Engineer: Which surface of bacterial cytochrome c6 does this antibody Fv cover?

Target: MNRMIRIGVAATLALSASVAMAQAGADTYKSKCAMCHGADGLAQTGAGKAMKVPSVKDFKPGDDLIAITTDGKGKMPSYKGKLTDPQIKEVVSYLKSLGK

Starting design: VH: QVQLQESGPGLVAPSQSLSITCTVSGFSLTSYDVNWVRQPPGKGLEWLGMIDYEGDTDYNSALKSRLSISKDNSKSQVFLKMNSLHTDDTARYYCARSRNPGIDYWGQGTTLTVSS VL: DIVLTQSPASLSASVGETVTITCRASGNVYFFLAWYQQKQGKSPQLLVYYASNLADGVPSRFSGSGSGTQYSLKINSLQPDDFGSYYCQHSSHDTSTFGGGTKLEIK

A model of the two together, with the target as the first chain:
């Protein structure tokens, strides 16, 4: 009983933490990124088309997405000082998941 | 230290061409965009065009037929050419850096006078 | 092309007052709007980019806001050093344009 309860509780807590981390990246993406990149990462929004934002499926291999998000590039604004380094990592991870 | 320095002819006759060189230091032209902006005496700012970090250009629609922007990354130089000058082209001409949606460093500008 | 209309074209205010300058775009610029200050005889200097982000070294009494086609620059607690001209600029499309400018004079 105690081992099965502990295992069940640990699995539940681990699943809840994973959902919370994925939701944090999704929330940041929705609020800061989706206007240009689209909710699906395909950049078919008004802003995405106007600025010719690439679809997540068309990103160049080897691009440093964390550095691009941190420092900006072209029409992509810098998020240095606006998002923390962990927030940038979370949102880039979420964006990459949209391209799978 | 980020710096941009414009160098141009100063005085040019109408119908001739303008060439201005922007020499940059403290950053790479492969990492930043360069904009050209002019300001007629006592008037506002007018965007002329830009060359991006990859070498692609965009131009002011009203002036596009007379403008050409190019660069030499290895020499850290950006070039503005403008053909068929009018007296209305009299202005201070700036080159200015951007990487974000904003232009963060400006040259001092160089004055062009178009006069007979 | 997007046309930016600034208002007012000129304004006078006293030290310590708060002023607001507006920039109206003829089409959506999607927060890709910047504000510049130009003092007499000097090159422009970036104040705000992406509608509301303060550039490095800009005092916190400056703030930008807006969305879509309507944007504002607010200057709280005016200082003598704040007089000069102010310009908005969009960079949301292939081309870019500046507003006509606002001349701020200190009474």
């Amino acid at each position: 009983m105690n081992r099965m309860i502990r295992i069940g509780v640990a699995a539940t807590l681990a699943l809840s933490a994973s959902v919370a981390m994925a939701q944090a990246g999704a929330d940041t993406y929705k609020s800061k990124c989706a206007m240009c990149h689209g909710a699906d990462g395909l950049a078919q929004t008004g802003a995405g088309k106007a600025m010719k934002v690439p679809s997540v499926k068309d990103f160049k291999p080897g691009d440093d997405l964390i550095a691009i998000t941190t420092d900006g590039k072209g029409k992509m604004p810098s998020y240095k000082g606006k998002l923390t380094d962990p927030q940038i990592k979370e949102v880039v991870s979420y964006l990459k998941s949209l391209g799978k | 230290q980020v710096q941009l320095q414009e160098s141009g002819p100063g005085l040019v006759a109408p119908s001739q061409s303008l060439s201005i060189t922007c020499t940059v230091s403290g950053f790479s032209l492969t990492s930043y965009d360069v904009n050209w902006v002019r300001q007629p005496p006592g008037k506002g700012l007018e965007w002329l065009g830009m060359i991006d970090y990859e070498g692609d250009t965009d131009y002011n629609s009203a002036l596009k037929s007379r403008l050409s922007i190019s660069k030499d990354n290895s020499k850290s130089q950006v070039f503005l050419k403008m053909n068929s000058l009018h007296t209305d082209d009299t202005a201070r001409y700036y080159c200015a850096r951007s990487r974000n949606p904003g232009i963060d460093y400006w040259g001092q500008g160089t004055t062009l006078t178009v006069s007979s | 092309d997007i046309v930016l209309t600034q208002s007012p074209a000129s304004l006078s205010a006293s030290v310590g007052e708060t002023v607001t300058i507006t920039c109206r775009a003829s089409g959506n610029v999607y927060f890709f709007l910047a504000w510049y200050q130009q003092k007499q005889g000097k090159s422009p200097q970036l104040l705000v980019y992406y509608a509301s982000n303060l550039a490095d070294g800009v005092p916190s009494r400056f703030s930008g806001s807006g969305s879509g086609t309507q944007y504002s620059l607010k200057i709280n607690s005016l200082q003598p050093d704040d007089f000069g001209s102010y310009y908005c600029q969009h960079s949301s499309h292939d081309t870019s344009t500046f507003g006509g400018g606002t001349k701020l004079e200190i009474k």

Analyst: A hydrophobic helical patch, including M35, A47, A50 and M51, and neighboring loops bearing K52, K60, K73 and K75. Binder residues carry a VH or VL label, the rest are the target's, and numbering is sequential along each chain. All structures and binding changes here are computed, not measured.

Engineer: Can VH N100D out-bind the starting design in the model?

Analyst: No, it falls far short. VH N100, in CDR-H3, hydrogen-bonds to the S78 backbone, and the variant cannot be placed reliably. Aspartate lacks the amide's hydrogen-bond donor, which may be why.

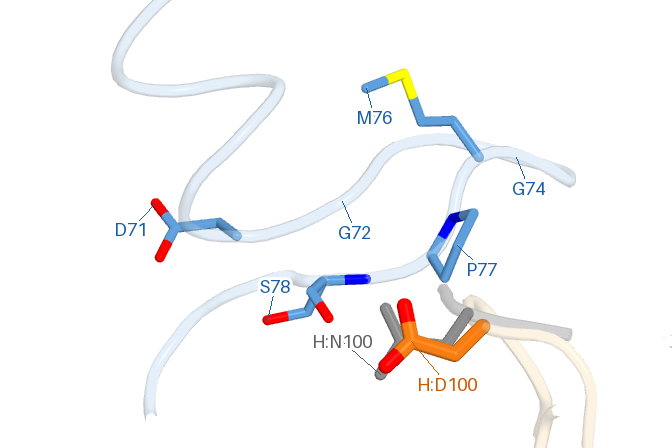
VH N100D near G74, P77 and S78, with the old side chain gray, the new one orange and target residues blue. In every panel, a dashed line is a polar contact in that particular model; some don't hold up in repeat predictions, and the text doesn't count them.

Engineer: Any predicted binding penalty from VH P101L with VL S92D and H93A?

Analyst: None; it's a bonus, and this becomes the best design so far. VH L101 trades proline's P77 contact for M51 and K75. In CDR-L3, VL A93 loses a hydrogen bond to K75 but bonds backbone to backbone with A50 and rests against M51 and K52. VL D92, like serine, only grazes the target. Elsewhere, VH D33 gains a K75 salt bridge. The fit seems closer, but the credit is shared.

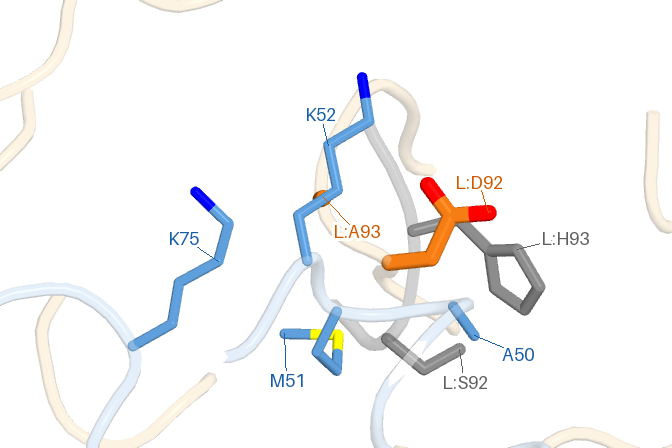
VL H93A and S92D beside A50, M51, K52 and K75.

Engineer: Tag the prediction for VH R99H: better, worse or tie.

Analyst: Better, so it stays. Arginine hydrogen-bonds to the D71 and G72 backbones, while histidine merely brushes D71 and S78. A backbone bond to G74 passes from VH N100 to VH S31. The contacts don't explain the gain, though shedding positive charge near lysines may help.

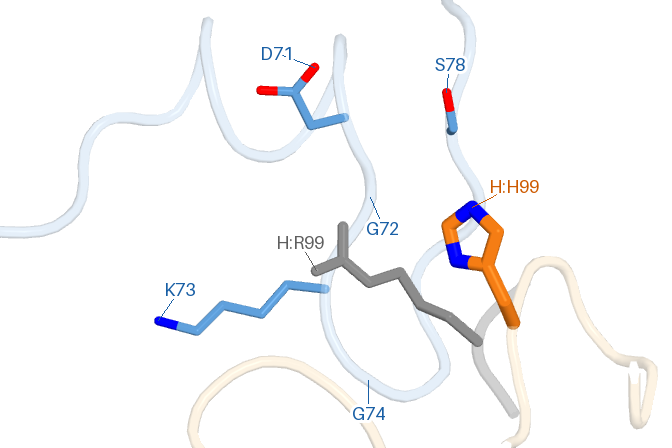
VH R99H near D71, G72, G74 and S78.

Engineer: Would VH S98L with VL V29I give me a better predicted binder?

Analyst: Yes, and both carry forward. VH L98 lightly touches G74 and K75, where serine makes no lasting contact. VL position 29 stays off the target. The added hydrophobic bulk may steady the loops.

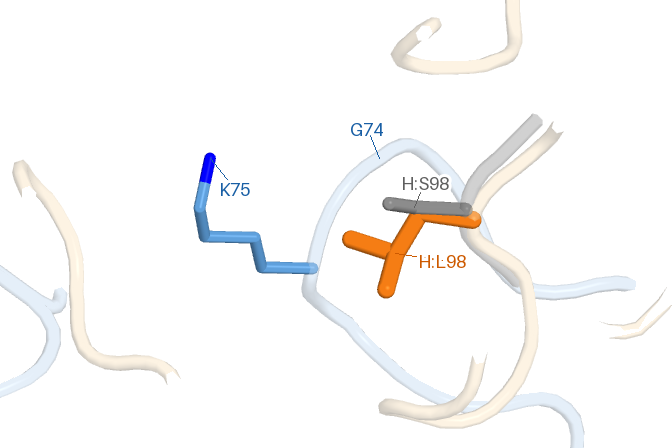
VH S98L beside G74 and K75.

Engineer: Is VH E54D with L101A expected to out-bind the best design so far?

Analyst: No, it falls far short. In CDR-H2, VH D54 loses glutamate's K60 salt bridge, and VH A101 loses leucine's contact with K75. Both side chains are shorter, so reach probably matters, though this step can't separate them.

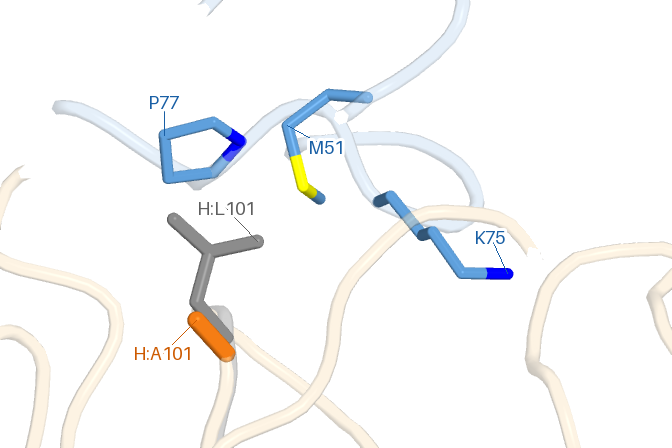
VH L101A near M51, K75 and P77.

Engineer: Any modelled penalty from VH Y53T with L98I?

Analyst: Yes, a penalty. The VH Y53 ring lies against K73 and G74, whereas threonine only skims G74. VH I98 loses leucine's light contacts. Either change may leave this loop less well covered.

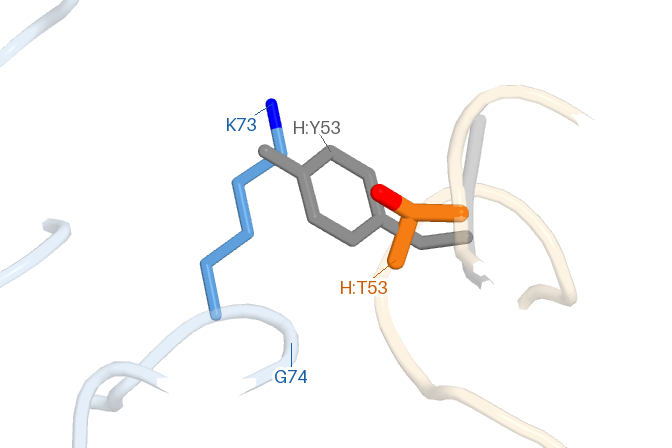
VH Y53T beside K73 and G74.

Engineer: Which tag does the model give VH M50P with Y53A?

Analyst: Worse, by a lot. VH P50 loses methionine's faint touch on K75, and VH A53 leaves K73 and G74. The bonds from VH S31 to G74 and VH E54 to K60 also go. Proline may distort CDR-H2, compounding the ring's loss.

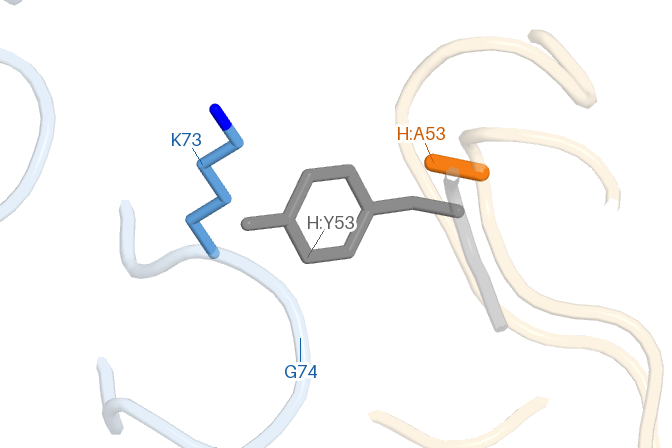
VH Y53A beside K73 and G74.

Engineer: Should I expect a better binder from VH S31G with H99V?

Analyst: No, a much worse one. In CDR-H1, VH G31 keeps the G74 backbone bond, but VH V99 loses histidine's slight contacts, and VL D92 comes away from A50. These losses hardly explain the drop; glycine's flexibility or valine's branching might unsettle the loops.

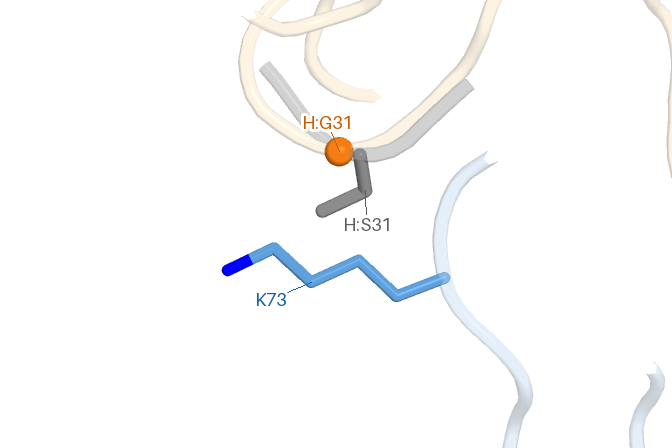
VH S31G near K73.

Engineer: Can reverting VL with I29V, D92S and A93H out-bind the best design so far?

Analyst: No, it is predicted to fall short. VL V29 stays off the target, and VL S92 meets A50 more lightly than aspartate. VL H93 touches A50 but loses the backbone bond and the M51 and K52 contacts. That supports the earlier VL mutations as a group.

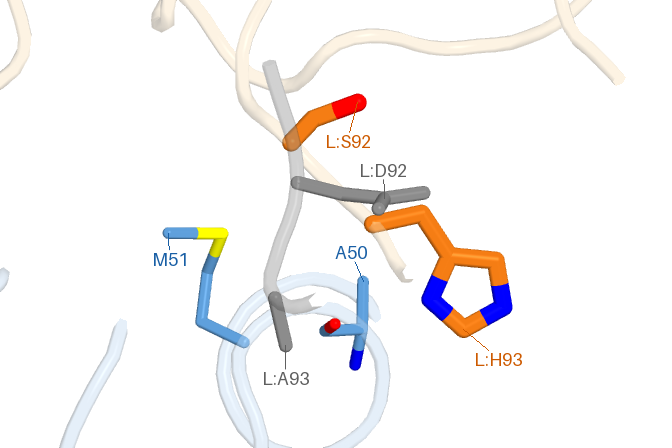
VL A93H and D92S near A50 and M51, with the old binder laid onto the new pose.

Engineer: Any computed penalty from VL Y50R with A93K?

Analyst: None, and no bonus either, so neither is kept. In CDR-L2, VL R50 swaps a faint M35 contact for one with P77. VL K93 keeps alanine's contacts and adds a hydrogen bond to K75, but puts like charges close together. Gains and repulsion may cancel.

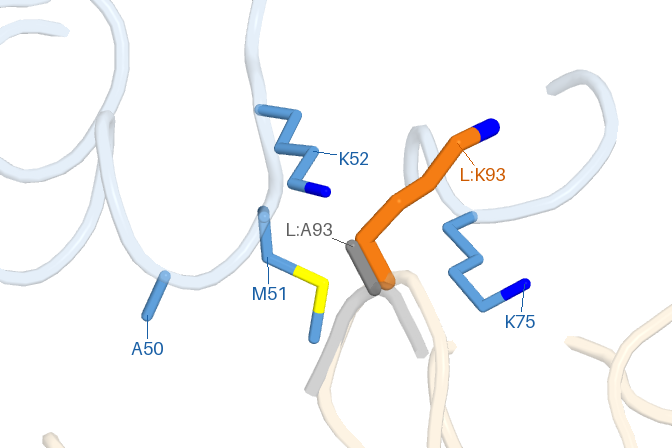
VL A93K beside A50, M51, K52 and K75.

Engineer: Better, worse or tie for VH D33Q with VL Y30I?

Analyst: Worse, in the prediction. VH Q33 reduces the K75 salt bridge to a neutral hydrogen bond. In CDR-L1, VL I30 keeps tyrosine's contacts with G46 and A47 but loses A50. Either could contribute.

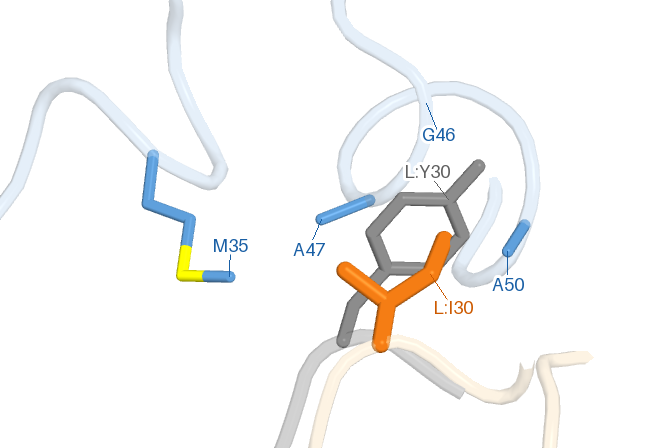
VL Y30I near M35, G46, A47 and A50.

Engineer: Would VL Y30L alone give me a better predicted binder?

Analyst: No, an equivalent one, so tyrosine stays. Leucine also covers G46 and A47 without A50. The ring therefore seems dispensable, which points to VH D33Q in the previous step, although isoleucine and leucine differ in shape.

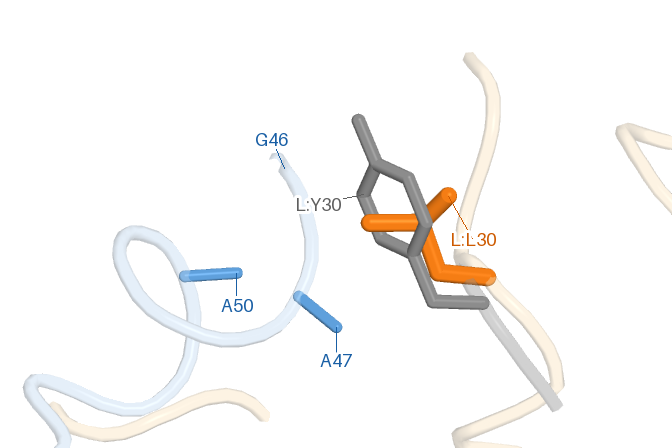
VL Y30L beside G46, A47 and A50.

Engineer: Can VH D33Y with VL F32G come out ahead in the model?

Analyst: No, it falls far behind, with no trustworthy bound arrangement. The mutations remove the charge pairing with K75 and the ring covering C36, A47 and M51. Either loss could be responsible.

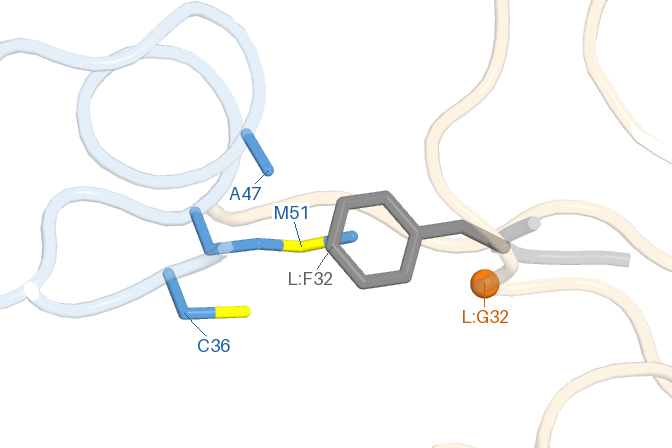
VL F32G near C36, A47 and M51.

Engineer: Any predicted penalty from VH N100W?

Analyst: Yes, a large one. Tryptophan leans on P77 but gives up the S78 hydrogen bond, and the bond from framework residue VL Y49 to K82 disappears. Since aspartate also fares badly, this site seems to suit a small, neutral amide.

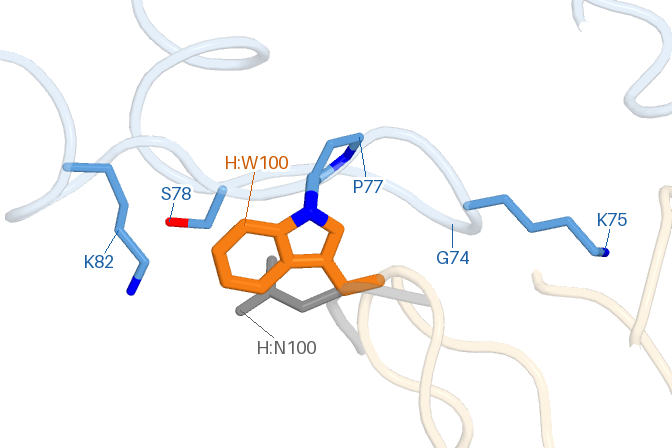
VH N100W near P77, S78 and K82.

Engineer: How does the model tag VH S31D with VL F31Y?

Analyst: Tie, so neither is kept. VH D31 retains the G74 backbone bond and adds a K73 salt bridge, while VL Y31 rests on M35 as phenylalanine does. Burying polar groups costs them contact with water, which may offset the new bridge.

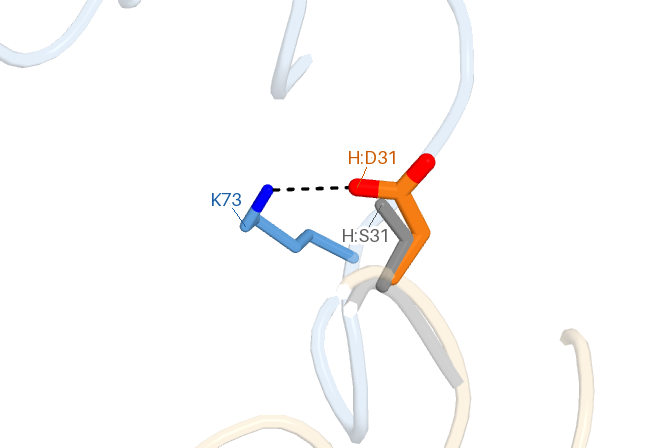
VH S31D beside K73.

Engineer: Which design is best overall?

Analyst: The one with VH S98L, R99H and P101L plus VL V29I, S92D and H93A. It is predicted to bind far better than the start, with a confidently modelled interface.

Final design: VH: QVQLQESGPGLVAPSQSLSITCTVSGFSLTSYDVNWVRQPPGKGLEWLGMIDYEGDTDYNSALKSRLSISKDNSKSQVFLKMNSLHTDDTARYYCARLHNLGIDYWGQGTTLTVSS VL: DIVLTQSPASLSASVGETVTITCRASGNIYFFLAWYQQKQGKSPQLLVYYASNLADGVPSRFSGSGSGTQYSLKINSLQPDDFGSYYCQHSDADTSTFGGGTKLEIK

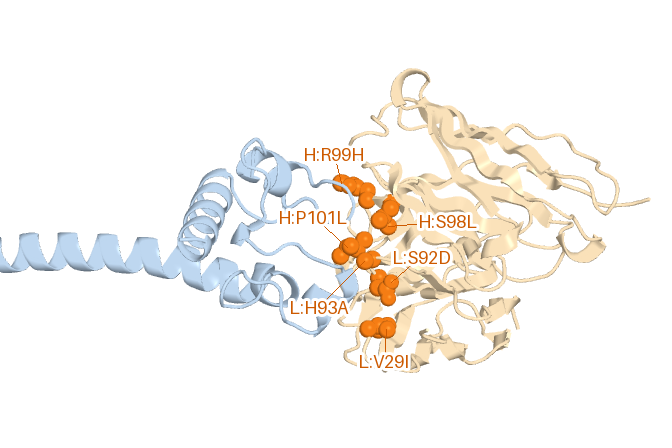
The whole final complex, with the target pale blue, the binder pale orange and side chains that differ from the start as orange spheres.

Engineer: What does this target want from a binder?

Analyst: The predictions favor acids that reach its lysines: VH D33 to K75, VH E54 to K60 and VL D94 to K52. They favor hydrophobic cover from VL F32 on the helical patch, VH Y53 on K73 and G74, and VH L101 on K75, with tyrosine or leucine at VL 30. Backbone bonds from VH S31 to G74 and VL A93 to A50 complete the fit.

Much of that rests on combined mutations. The clearest single preferences are asparagine at VH 100 and histidine over arginine at VH 99. The predictions argue against acid or bulk at VH 100, trimming the hydrophobic side chains that cover the target, shortening or neutralizing the lysine-paired acids, and assuming that an extra salt bridge brings a gain.